Researcher: This site mixes greasy side chains, charged groups and exposed backbone, and a binder must make up for the water it displaces from the polar parts. The target is a flavin reductase family protein from Chloroflexota.

Its sequence: MMGSKERNMPKETIALAKAHRLLTSGPVTLITAAYNQRVGIMPASWVMPISLKPLLVALSVAPSAFTHELIEKSNEFAINIPTGDLARAVKQAGSISSRDVDKFKVLGLHPIAATKISAPLVEECIGHLECTVVDRYTFGDHTLFIAEIQAAQVETGTFEGVWLVEKEEAKVLHHLGGSTYCVPKGRFDV

The starting 66-residue minibinder: GPEYVGDGNDGKITDAAVELVEANIAKIKSPKLRAKVLEKLRKAKTKKELIKVLKEAPNIAEEEAQ

Predicted structure:
């Protein structure tokens, strides 16, 4: 335990009214799902809020992904929001399949229990949305999962209605394409 | 858009996958065991062989830690 985690940053549950704001800025995410003691984790950028009442998100996943299979079977997934320091782990998560290896172990990431769903959360991420699938559609070569957000959590000190992106610990990761990423410089009000 | 990369099953060895294997080999404390597993990585010609090394390395590191 000691030495395996250097941070002392507890998670706190936030009210659902602003949970969609974990995604509004468009960060890349780590999607987690579990079924029958098998666990999947994959990077995804094609995730977005789509409704406030009911509180819905959409997630686009190729059917060939192991995580797709787990979502299909469990009807649950979590959306985990990484910061810039996780860029390498996010890239590496996409280079192998959870079908073949325990990605938490090989990426040095730690699962923690969700509050409303069976899928694990990624401890190293600063935001978490616990989702249950309500519908799905096939468009081209992807499944679009429509899901309701059941719970939201953030790392203490990183979110106050929006990500506090001036703080290094709150610099959410954005995927620009290929191997290229960025983080927000800062925020301002108008 | 996402670079869809959920299971990396196109059969190709990528730089990201090799780097991940190397990171896990680096967790092995014994220089002798680390060198042995690194040699297996150097000989890997297929994605399947690479994944075998990726599974082996963390198990060795865990056994050392016990």

Modeller: The structures and the changes in binding are all computed, not measured.

Researcher: Does Leu54→Ala, in the binder's third helix, weaken or strengthen binding?

Modeller: It weakens predicted binding, so leucine stays. Leu54 rests against the target's Ile96, Val101 and Val106, while the alanine candidate cannot be placed reliably. A methyl group is probably too short to cover that hydrophobic patch.

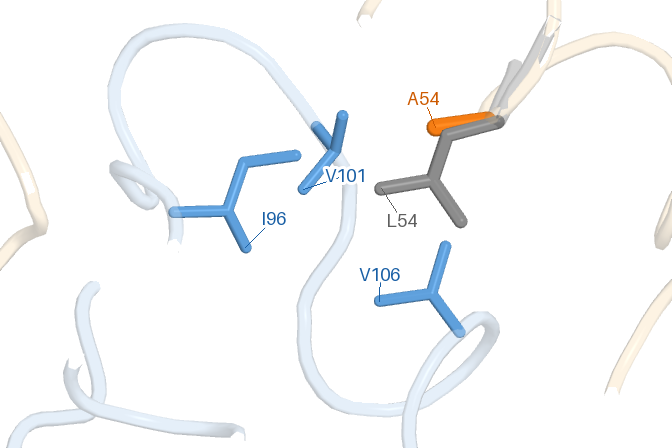
Leu54→Ala beside target Ile96, Val101 and Val106, with the old side chain gray, the new one orange and target residues blue. Only one of the repeated predictions is pictured each time, with dashes for its possible hydrogen bonds; the discussion ignores those that don't recur across predictions.

Researcher: Is the candidate with Glu19→Asp, in the first helix, a better binder?

Modeller: No, they are predicted to be on par, and glutamate stays. The shorter acid keeps the salt bridge to target Arg88 and adds a hydrogen bond to Gln92, without evident benefit.

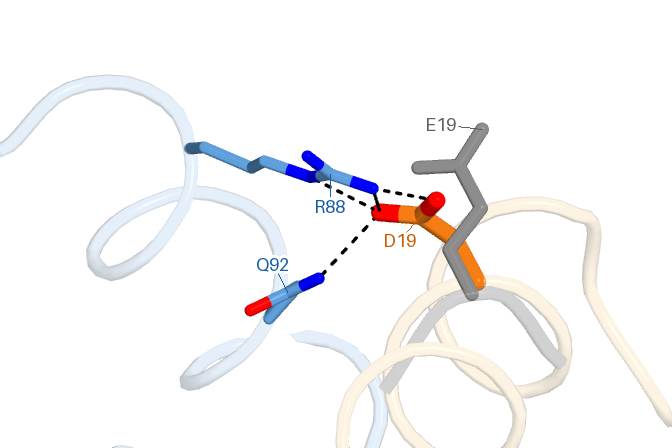
Glu19→Asp beside target Arg88 and Gln92.

Researcher: If we introduce Gly6→Phe in the binder's opening loop, should we expect improvement?

Modeller: No, expect a large decline. Gly6 only grazes target Met42 and Ala65, and with phenylalanine no convincing arrangement emerges. The loop may need glycine's flexibility or lack room for a ring.

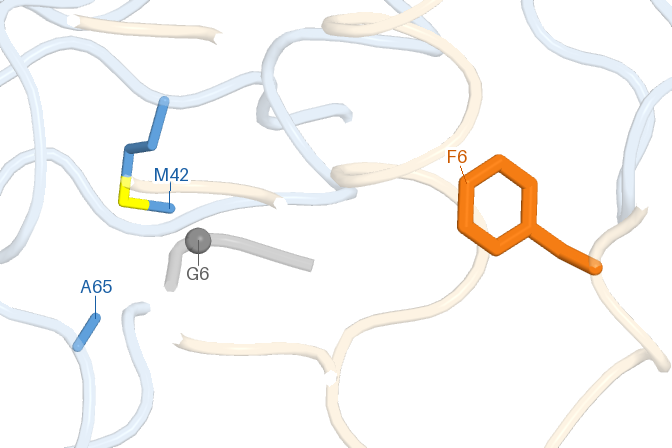
Gly6→Phe overlaid on the earlier pose, near target Met42 and Ala65.

Researcher: Would Val5→Met, next door, hurt how the binder sticks?

Modeller: No, it is predicted to help, and this becomes the best design so far. Valine hardly reaches target Pro43, whereas methionine settles against Val28, Pro43, Ala44 and His175. Its longer, flexible chain seems to fill space that branched valine cannot.

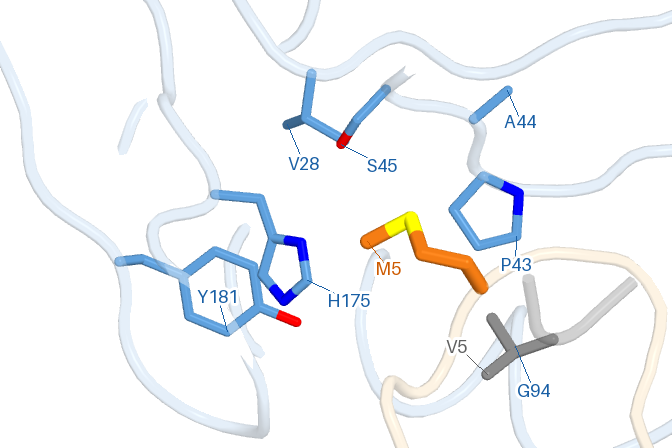
Val5→Met among target residues including Val28, Pro43, Ala44 and His175.

Researcher: Do Asp7→Ser in the loop and Glu19→Asp together weaken or strengthen binding?

Modeller: They weaken it in the prediction, and both are dropped. Asp7 pairs with target Lys103 and hydrogen-bonds to Phe66, Thr67 and Ser97; serine merely brushes Gly94 and Ile96. Binder position 19 also loses its bridge to target Arg88. Since Glu19→Asp alone is neutral on the starting design, losing Asp7 is the likelier cause.

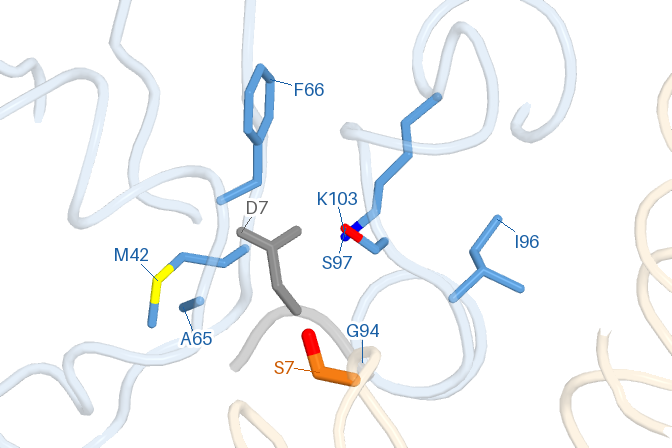
Asp7→Ser near target Ala65, Phe66, Ser97 and Lys103.

Researcher: Is the Gly8→Glu loop candidate better than the best design so far?

Modeller: No, it is modelled as a poorer binder. Gly8's backbone hydrogen bond to target Gly94 disappears, as does the one from binder Asp7 to target Ser97. Adding a side chain probably distorts this close backbone fit.

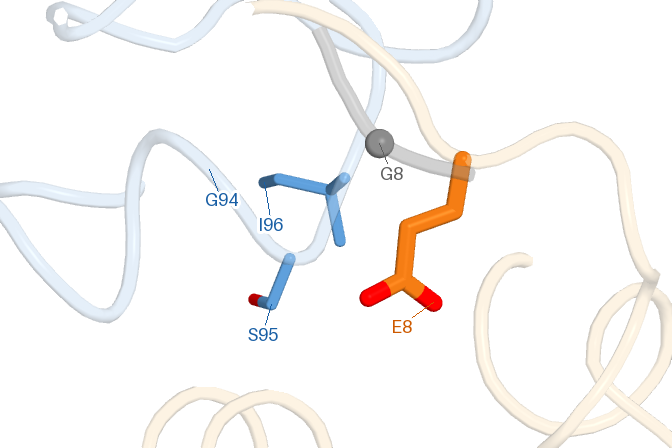
Gly8→Glu beside target Gly94, Ser95 and Ile96.

Researcher: With Tyr4→Glu in the same loop, should we expect improvement?

Modeller: No, expect no meaningful change, so the swap is not adopted. Tyrosine leans on target Lys91, Gly178 and Ser179, while glutamate finds no lasting partner. New packing of binder Met5 on target Ser45, and binder Asp7 on target Met42, may compensate.

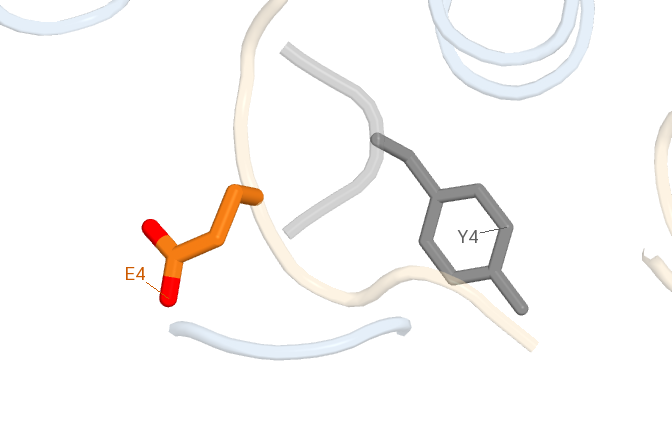
Tyr4→Glu, with the old binder overlaid on the new pose.

Researcher: Would Glu19→His hurt binding?

Modeller: Yes, it is predicted to hurt badly. Glutamate bridges to target Arg88, and the histidine candidate has no dependable placement. A bulky, mostly neutral ring may suit that positive neighbourhood poorly.

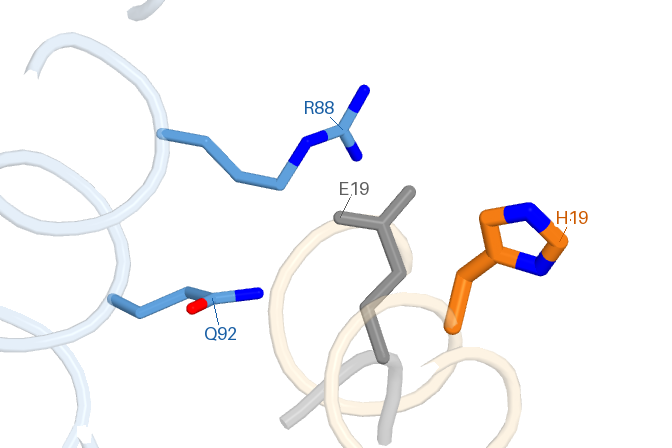
Glu19→His overlaid on the earlier pose, near target Arg88 and Gln92.

Researcher: Do Glu3→Lys in the loop and Lys27→Arg in the first helix weaken or strengthen binding?

Modeller: Together they weaken computed binding. Glu3 hydrogen-bonds to target His175 and Gly178, whereas lysine holds nothing steadily. Arg27 turns a glancing contact with target Lys105 into a hydrogen bond to its backbone. The loop's loss may outweigh that gain, but neither swap is isolated.

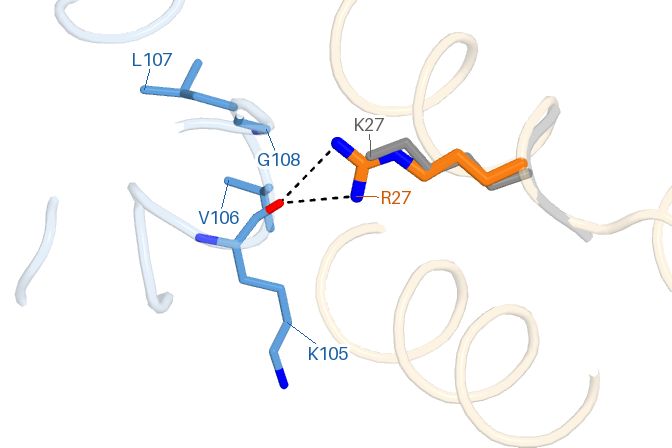
Lys27→Arg beside target Lys105, Val106, Leu107 and Gly108.

Researcher: Does Glu3→Tyr with Glu62→Asn, in the third helix, make a better binder?

Modeller: No, a poorer one by prediction. Tyrosine gives up Glu3's hydrogen bonds and only skims target Trp46 and His175, while neutral asparagine loses the salt bridge to target Lys105. Either loss could be responsible.

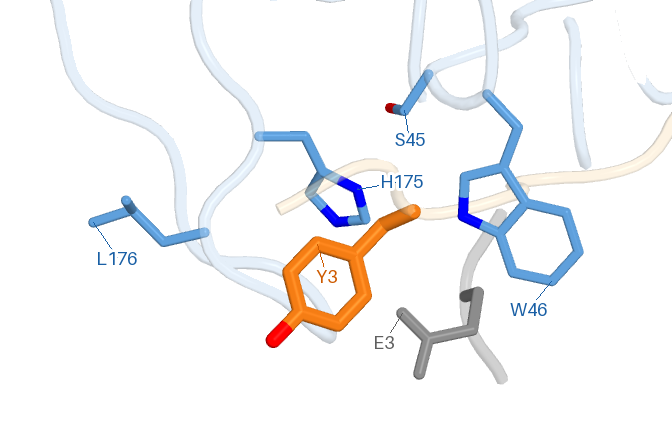
Glu3→Tyr near target Trp46 and His175, with the old binder overlaid on the new pose.

Researcher: If we introduce Ala23→Asp in the first helix, should the binder improve?

Modeller: Yes, improvement is expected, and it joins Met5 in the best design so far. Alanine has no stable contact, but aspartate forms a salt bridge with target Arg88 and a hydrogen bond with Gln92. Binder Glu19, one turn away, now bonds to that glutamine too. The added acid apparently complements this basic, polar patch.

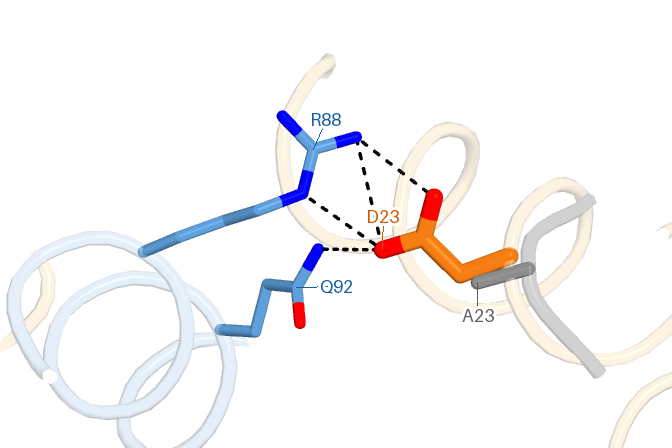
Ala23→Asp beside target Arg88 and Gln92.

Researcher: Would Leu20→Lys, in that helix, hurt how it sticks?

Modeller: Yes, the predicted damage is large. Leucine nestles among target Gln92, Ile96, Val106 and Leu107; with lysine, no trustworthy complex emerges. Burying a charge against that largely hydrophobic surface is probably costly.

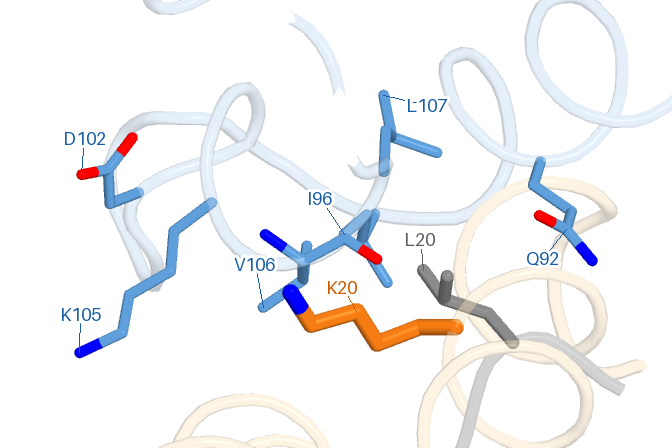
Leu20→Lys overlaid on the earlier pose, near target Gln92, Ile96, Val106 and Leu107.

Researcher: Does Glu19→Ser weaken or strengthen binding?

Modeller: Neither; predicted binding is steady, and glutamate stays. Serine keeps the hydrogen bond to target Gln92 but loses the bridges to Arg88 and Lys91. With binder Asp23 available to pair with the arginine, a small polar residue may suffice.

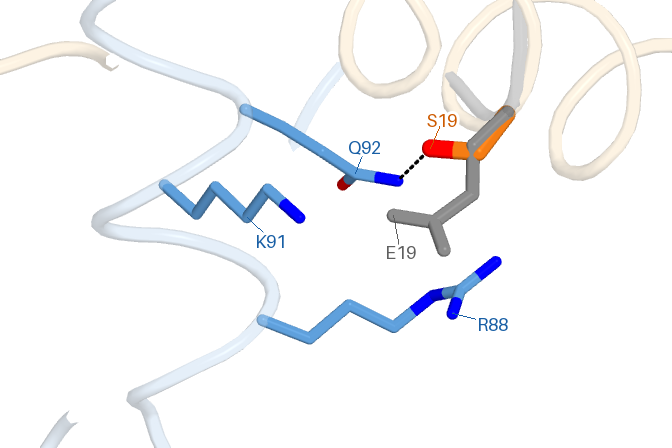
Glu19→Ser beside target Arg88, Lys91 and Gln92.

Researcher: Is a candidate combining Tyr4→Glu with Pro58→Ala, in the third helix, a better binder?

Modeller: Yes, it is predicted to be better, and both swaps carry forward. Glu4 gives up tyrosine's packing, and alanine, like proline, only grazes target Lys105 and Val106. Binder Glu62 gains packing against that lysine, but other contacts vanish, so the contacts do not explain the gain. Tyr4→Glu alone is neutral on an earlier design, and replacing proline may steady the helix, but Pro58→Ala has no separate test.

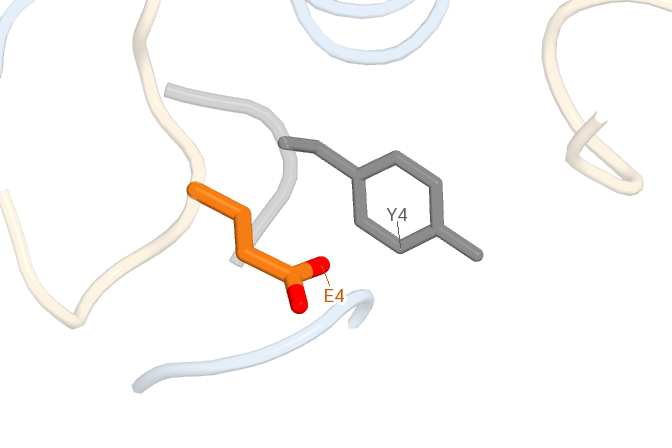
Tyr4→Glu, with the previous binder superimposed on the new pose.

Researcher: If we introduce Glu19→Ser into this design, should we expect improvement?

Modeller: No, expect no meaningful change, and glutamate remains. Serine again keeps only the bond to target Gln92, suggesting that the bridges from this position to Arg88 and Lys91 are dispensable here.

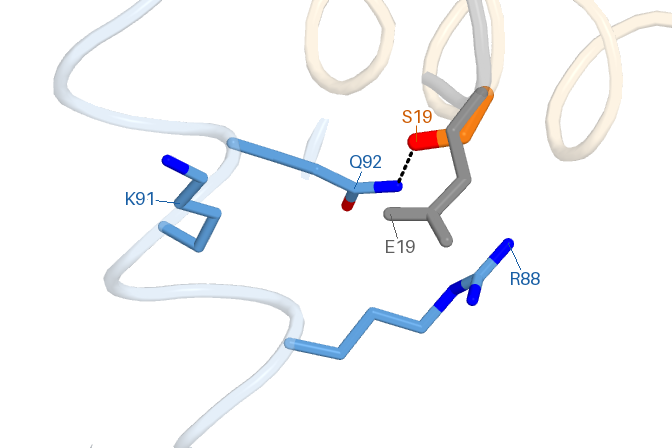
Glu19→Ser with target Arg88, Lys91 and Gln92.

Researcher: Which design is best overall?

Modeller: The one carrying Tyr4→Glu, Val5→Met, Ala23→Asp and Pro58→Ala. It is predicted to bind far better than the start, with a confidently modelled interface.

Its sequence: GPEEMGDGNDGKITDAAVELVEDNIAKIKSPKLRAKVLEKLRKAKTKKELIKVLKEAANIAEEEAQ

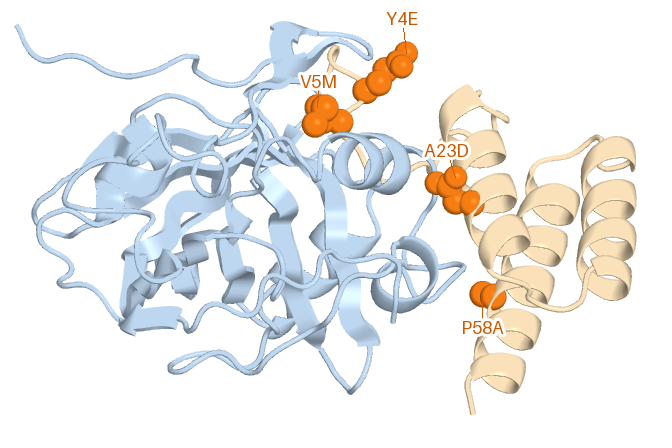
The final complex, with the target pale blue, the binder pale orange and side chains that differ from the start as orange spheres.

Researcher: What does this target want from a binder?

Modeller: The predictions favor leucines at binder positions 20 and 54 against the hydrophobic patch around target Val106, and a long nonpolar side chain at binder position 5, reaching target Val28 and Pro43. They favor an acid at binder position 23, facing target Arg88 and Gln92. In the binder's loop, they favor glycines at 6 and 8 and probably aspartate at 7.

Support for the binder's Glu3, Ala58 and Glu62 comes only from paired swaps. Position 4 accepts tyrosine or glutamate, and position 19 accepts either acid or, with Asp23 present, serine. The changes to avoid are histidine at 19, a buried charge at 20, a shortened side chain at 54 and bulky replacements for those loop glycines.